Designing a minibinder against a peptidase

The target is a peptidase, with this sequence: MPLVFRVSTRHSGARRFVRVTVYDTIEELRNAAHRYTRRLGTYQTGEFDQAYGVTHSFQRILIGADGEEQIPEGPTAAHIRLCQGRLGTSVVAHEATHAAMAIYDQDCLKKLGPVHEDMDREEVLCYLVGDLAARIVNLLYKYGCYDDVEM

The starting minibinder has this sequence: NGMVLFLPKGVSVKKGLLGLISFMIDYFKKPKIKSLLKQILSIVENAKDEEVSDEDKIKMGDLFFEIRKIDPDFRKEVNEVQSKYDEYFS

Predicted starting complex, target first:
Amino acid sequence: MPLVFRVSTRHSGARRFVRVTVYDTIEELRNAAHRYTRRLGTYQTGEFDQAYGVTHSFQRILIGADGEEQIPEGPTAAHIRLCQGRLGTSVVAHEATHAAMAIYDQDCLKKLGPVHEDMDREEVLCYLVGDLAARIVNLLYKYGCYDDVEM
Amino acid sequence: NGMVLFLPKGVSVKKGLLGLISFMIDYFKKPKIKSLLKQILSIVENAKDEEVSDEDKIKMGDLFFEIRKIDPDFRKEVNEVQSKYDEYFS
Repeated sequence: MPLVFRVSTRHSGARRFVRVTVYDTIEELRNAAHRYTRRLGTYQTGEFDQAYGVTHSFQRILIGADGEEQIPEGPTAAHIRLCQGRLGTSVVAHEATHAAMAIYDQDCLKKLGPVHEDMDREEVLCYLVGDLAARIVNLLYKYGCYDDVEM
Repeated sequence: NGMVLFLPKGVSVKKGLLGLISFMIDYFKKPKIKSLLKQILSIVENAKDEEVSDEDKIKMGDLFFEIRKIDPDFRKEVNEVQSKYDEYFS
């Protein structure tokens, strides 16, 4: 039975949620990822054979006339799929970076100005990555996913 | 009169909208709302080259506005639908 939780971050200027699922086995993770790409119609044989983590993300689309954007109550910006026994710093950071990029693309790139915004945009991305990774790791510890202790 | 929708990345905007609008049609039960959502779906189905033009987005927005006249809580309900749609991909 997979562990499911959410984390949130505000560094993009809005509160955004990321769903995390920790599967018991790598096979369960890869099967869930395949269901996602099959439902989208983008399935490719073997696409997850080397994956120890998978992040699927969403984009924001404005439908209607141009105008002031309303920030809705947030659906999940990304879904990170992880696996028990494969929760090393590299995997978590990699997936958190994918989720951070999804939030950054939707919340920060719409304000694309000329070259002058590059430093501020980089710092926002850095904070998004750090905040998401830290919150995920903290919850993984809280839920005992890093336990190597015999009781 | 705009609507903000959340679509999966990794597919075209057209394909993402087809999936979400179809899911919304199943979710909403009132025949008038379903009919307007089907008109929105038709615009997306007829979109050229996996793109949805700004002109089509305006037409879709006008149809969403007609729905909001019938159901003033429609924006809130769409947020709920999108949460359920995200769970569909879980």

All structures and changes in binding described here are computed predictions, and none has been measured.

With serine 90 mutated to glutamine, the binder likely ranks alongside the starting design. Ser90, the binder's last residue, hydrogen bonds to target Arg19. The longer glutamine keeps that bond and also reaches target His79, but the added contact brings no evident benefit, and serine stays.

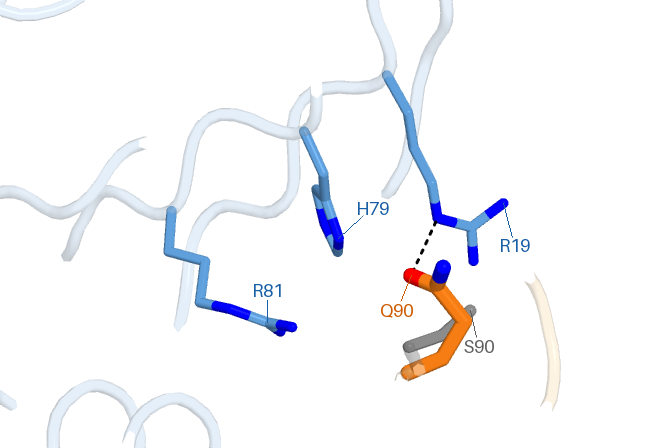
Serine 90 to glutamine, with the old side chain in gray, the new one in orange, and target Arg19, His79 and Arg81 in blue. Throughout, dashed lines are the polar contacts of just the one model drawn; a bond that most other predictions lack is treated as absent in the text.

The next design changes valine 4 to aspartate, and it is predicted to be a tighter binder than the starting design. Val4, on the binder's strand, rests against target Arg60 and Pro72. Aspartate instead forms a salt bridge with Arg60, which suggests that a negative charge suits this spot better than a hydrocarbon. This becomes the best design so far.

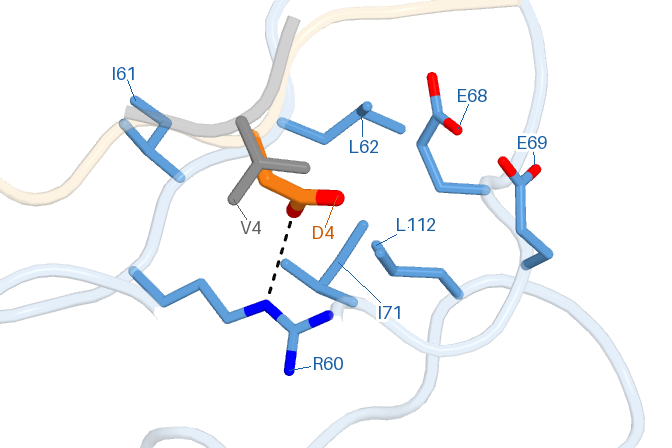
Valine 4 to aspartate, near target Arg60, Leu62 and Glu68.

Versus the best design so far, the phenylalanine 6 to arginine variant is predicted to be the weaker binder. Phe6 projects from the strand among target Phe58, Arg60, Pro75 and Gln106. Arginine retains only Phe58 and Pro75, and neighboring binder residues lose contacts too. A flexible, positive side chain seems a poor substitute for a ring beside Arg60.

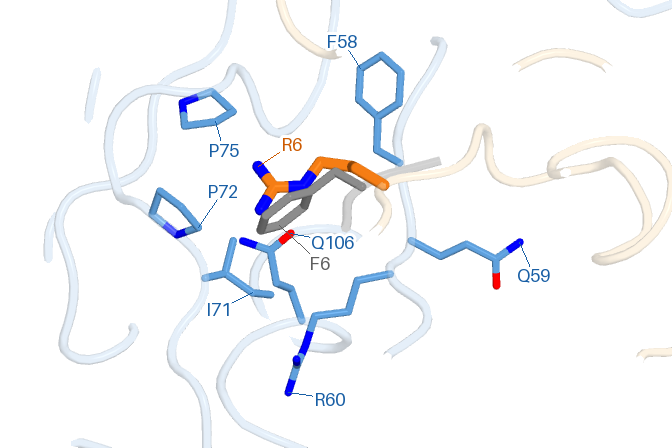
Phenylalanine 6 to arginine, near target Phe58, Arg60, Pro75 and Gln106.

With phenylalanine 6 changed to tyrosine, predicted binding is about the same as for the best design so far. Tyrosine still meets target Arg60, Pro75 and Gln106 and adds a hydrogen bond to Arg16. Elsewhere, hydrogen bonds to target Gln59 and Arg81 disappear, perhaps offsetting the gain. Phenylalanine is kept.

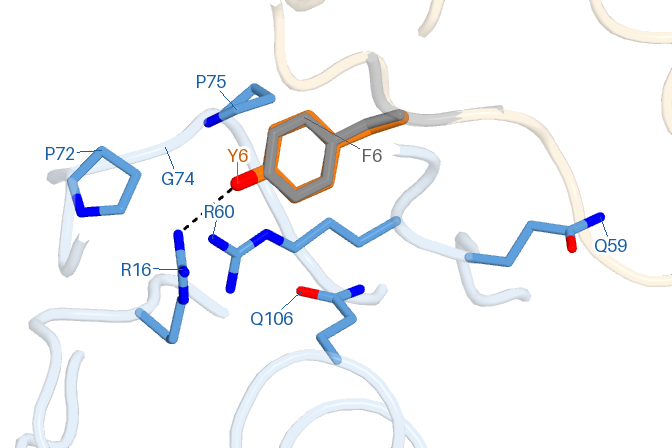
Phenylalanine 6 to tyrosine, near target Arg16, Arg60, Pro75 and Gln106.

When you mutate aspartate 4 to leucine, predicted affinity falls below that of the best design so far. Leucine touches target Arg60, Leu62 and Pro72 but cannot form the salt bridge with Arg60. Broader nonpolar contact apparently does not repay the lost charge pair.

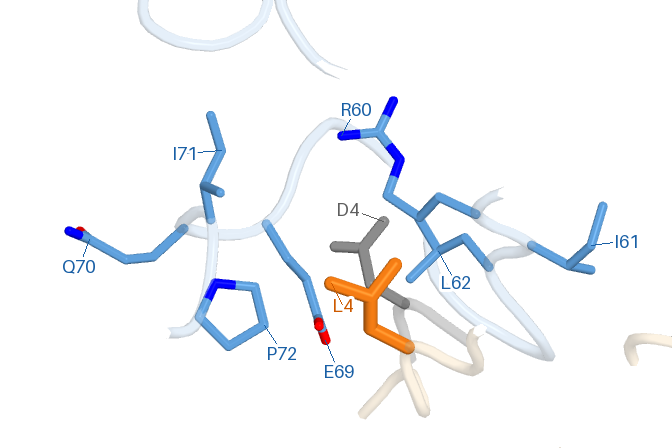
Aspartate 4 to leucine, near target Arg60, Leu62 and Pro72.

The leucine 5 to serine mutant is expected to bind far less avidly than the best design so far. Binder Leu5 pairs its backbone with target Ile61 and lays its side chain against Ile63. The mutant cannot be placed reliably on the target, so its contacts are unknown. Plausibly, small, polar serine removes hydrophobic support that holds the strand in position.

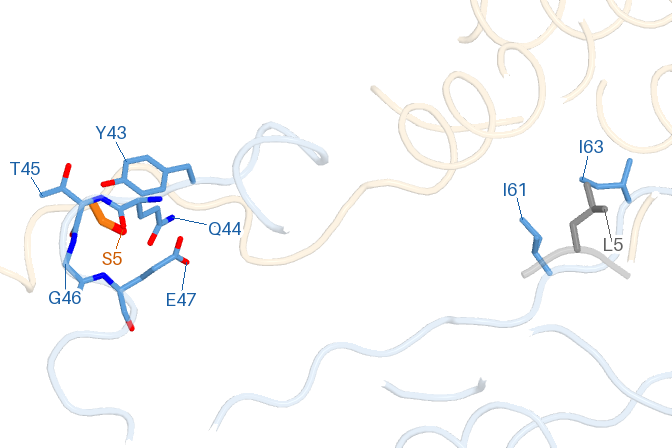
Leucine 5 to serine, overlaid on the earlier design's pose near target Ile61 and Ile63.

With serine 83 mutated to glutamate, the binder likely ranks above the best design so far. Ser83, in the binder's fourth helix, makes no lasting contact with the target. Glutamate reaches target Pro75 and hydrogen bonds to the backbone of Thr76, so its length probably lets an idle position engage this loop. Glu83 is carried forward with Asp4.

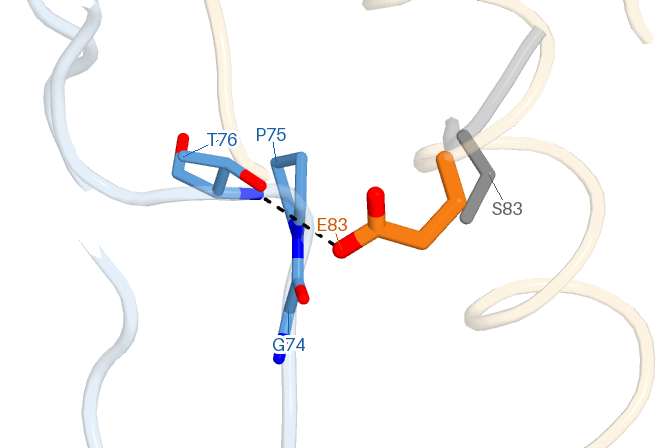
Serine 83 to glutamate, near target Gly74, Pro75 and Thr76.

Changing phenylalanine 6 to methionine gives what is predicted to be a looser binder than the best design so far. Like the ring, methionine contacts target Arg60, Pro75 and Gln106, yet binder Leu5 and Leu17 lose touch with target Ile63, and binder Pro8 with target Phe58. A flexible chain may seat the strand less well than a flat ring.

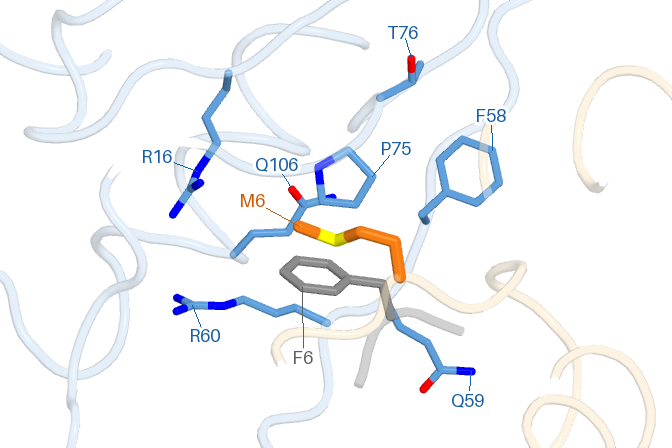
Phenylalanine 6 to methionine, near target Phe58, Arg60, Pro75 and Gln106.

Against the best design so far, the phenylalanine 6 to isoleucine variant is predicted to be much the weaker binder. Isoleucine meets target Phe58 and Pro75 but misses Arg60, Gly74 and Gln106, and other strand contacts fall away. Being hydrophobic is evidently not enough: this shorter, branched side chain probably fits the site poorly.

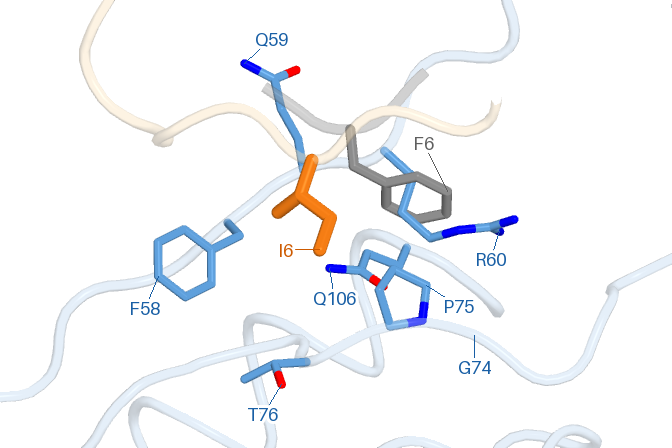
Phenylalanine 6 to isoleucine, near target Phe58, Arg60, Pro75 and Gln106.

With aspartate 4 changed to lysine, modelled binding is far weaker than for the best design so far. Lysine lies along target Arg60, Leu62 and Pro72, but gives up the salt bridge and brings a positive charge near target Arg16. Binder Arg75 also loses its salt bridge to target Glu68. Repulsion on top of lost attraction could explain why lysine fares so poorly.

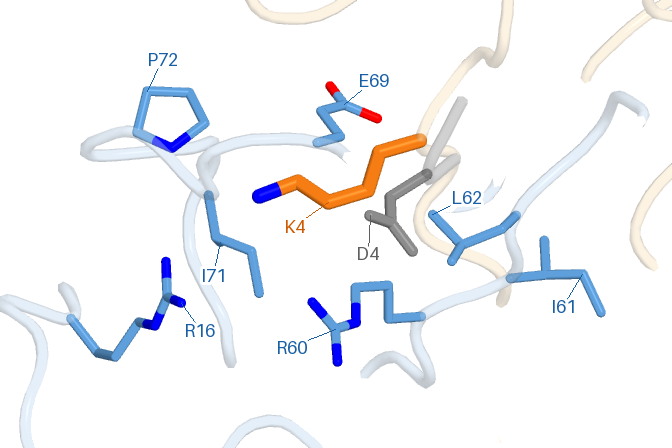
Aspartate 4 to lysine, near target Arg16, Arg60 and Leu62.

When you mutate asparagine 79 to tyrosine, predicted affinity holds level with the best design so far. Asn79, in the binder's fourth helix, hydrogen bonds to the backbone of target Glu73. Tyrosine instead spreads across target Ile71, Glu73, Gly74 and Pro75. Trading a hydrogen bond for surface contact appears to come out even, and asparagine stays.

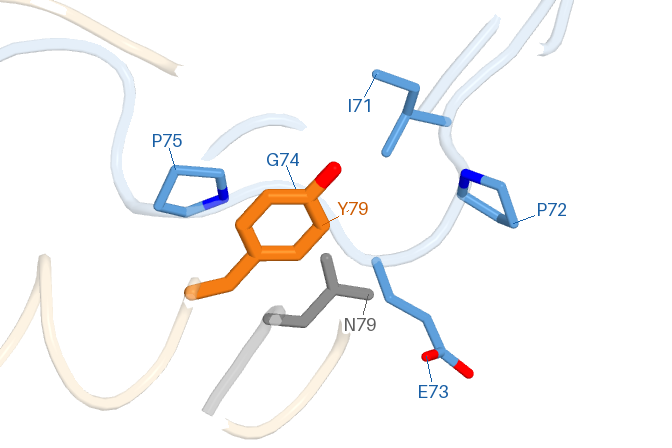
Asparagine 79 to tyrosine, near target Ile71, Glu73, Gly74 and Pro75.

The methionine 60 to phenylalanine mutant is expected to bind less avidly than the best design so far. Either side chain reaches target Ile63 from the binder's third helix. With phenylalanine, however, binder Leu17 loses Ile63 and binder Arg75 loses its salt bridge to target Glu68. The rigid ring may displace its surroundings.

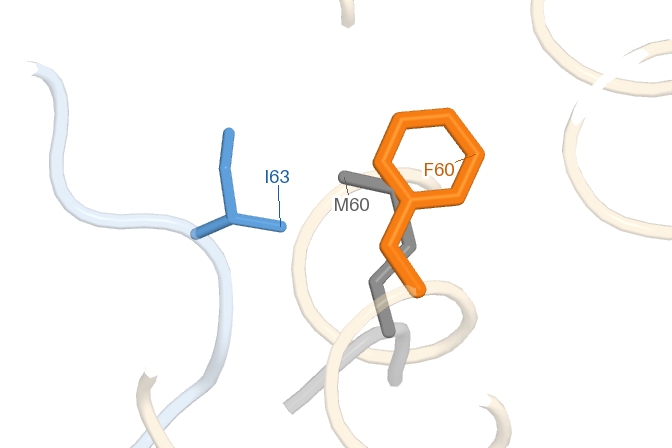
Methionine 60 to phenylalanine, near target Ile63.

With aspartate 4 mutated to valine, the binder likely ranks below the best design so far. Valine, the starting residue, still touches target Arg60 and Pro72, but the salt bridge to Arg60 is gone. Since the two side chains are similar in size, this again points to the charge as aspartate's advantage.

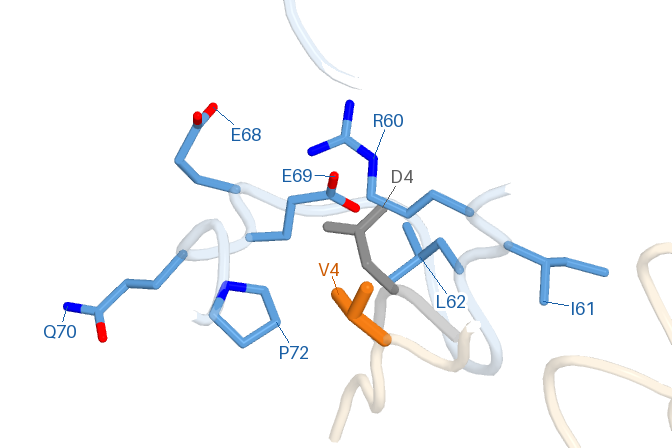
Aspartate 4 to valine, near target Arg60, Glu68 and Pro72.

The next design changes serine 90 to asparagine, and it is predicted to be about as tight a binder as the best design so far. Asparagine exchanges serine's hydrogen bond to target Arg19 for bonds to target His79 and Arg81. The binder's end seems to do equally well with any of several polar partners, and serine is kept.

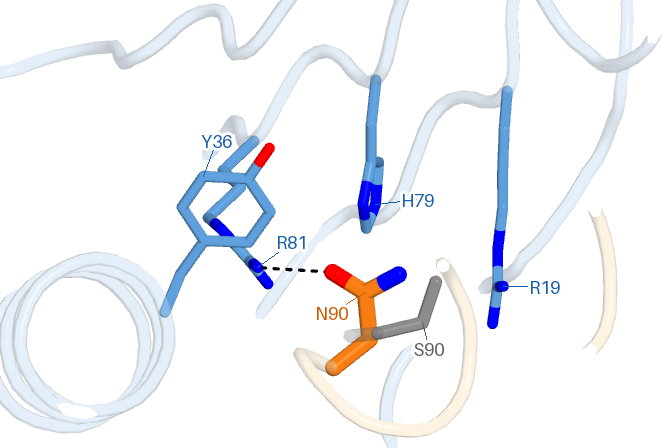
Serine 90 to asparagine, near target Arg19, His79 and Arg81.

Versus the best design so far, the valine 11 to phenylalanine variant is expected to be the weaker binder. In the loop after the binder's strand, both residues touch target Leu40, so the larger ring finds no new partner. The contacts do not explain the decline.

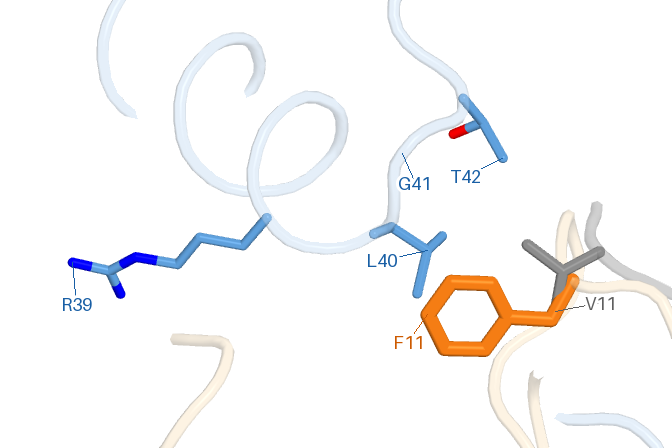
Valine 11 to phenylalanine, near target Arg39, Leu40 and Thr42.

With aspartate 86 changed to arginine, computed binding is stronger than for the best design so far. Asp86, in the binder's fourth helix, forms a salt bridge with target Arg19 and touches Phe58. Arginine gives up that bridge but keeps Phe58, extends over target Pro75 and Thr76, and hydrogen bonds to the Thr76 backbone. The wider hold on this loop apparently outweighs the lost charge pair, and Arg86 is carried forward.

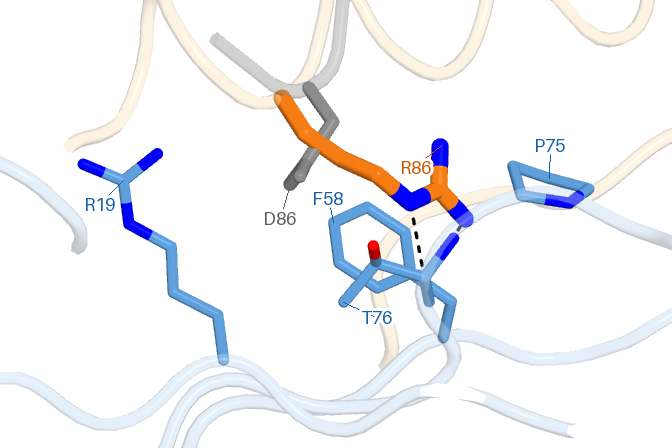
Aspartate 86 to arginine, near target Arg19, Phe58, Pro75 and Thr76.

When you mutate lysine 9 to asparagine, predicted affinity stays about level with the best design so far. Lys9, just past the binder's strand, pairs its backbone with target Ser57 and forms a salt bridge with target Asp105. Asparagine keeps the backbone bond and adds another hydrogen bond to Ser57, which may make up for losing the bridge and a contact with target Gln59. Lysine stays.

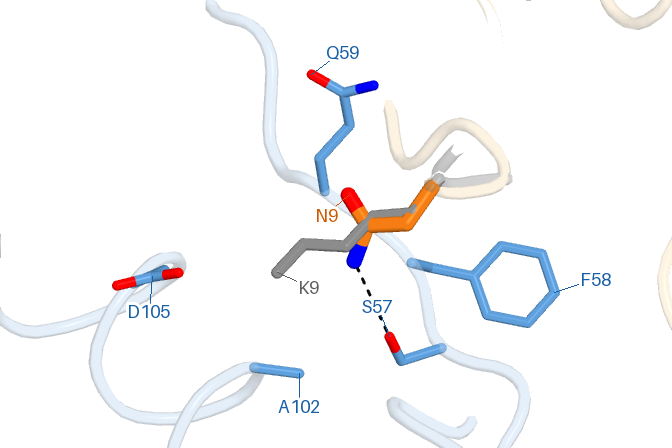
Lysine 9 to asparagine, near target Ser57, Phe58, Gln59 and Asp105.

The best design overall carries valine 4 to aspartate, serine 83 to glutamate and aspartate 86 to arginine. It is predicted to bind far better than the starting design, and its interface is modelled with confidence. Its sequence is: NGMDLFLPKGVSVKKGLLGLISFMIDYFKKPKIKSLLKQILSIVENAKDEEVSDEDKIKMGDLFFEIRKIDPDFRKEVNEVQEKYREYFS

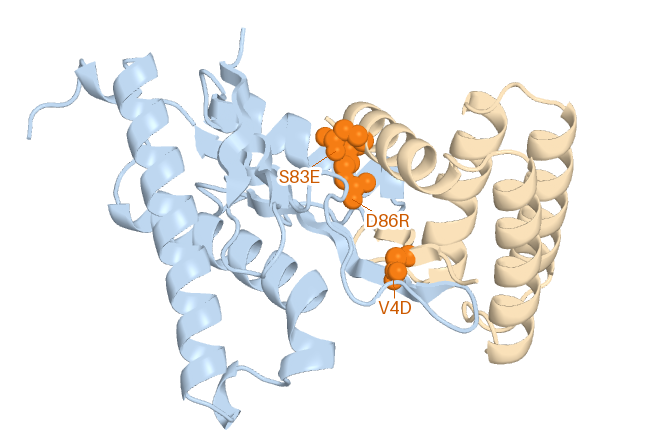
The final complex, with the target in pale blue, the binder in pale orange, and the mutated side chains Asp4, Glu83 and Arg86 as orange spheres.

Against this target, the predictions favor a binder strand that pairs its backbone with the target strand running from Ser57 to Ile63. At binder position 4 they favor aspartate, whose negative charge meets target Arg60, over valine or leucine and especially over lysine. Position 5 does far better with hydrophobic leucine than with serine. Position 6 prefers an aromatic ring, phenylalanine or tyrosine, to methionine, arginine or, worst of these, isoleucine.

The predictions also favor long polar side chains on the binder's fourth helix, with Glu83 and Arg86 reaching the target loop at Pro75 and Thr76 and hydrogen bonding to its backbone. They argue against putting phenylalanine in place of binder Val11 or Met60. Binder positions 9, 79 and 90 tolerate the mutations tried but gain nothing from them, so a new contact alone is no promise of tighter predicted binding.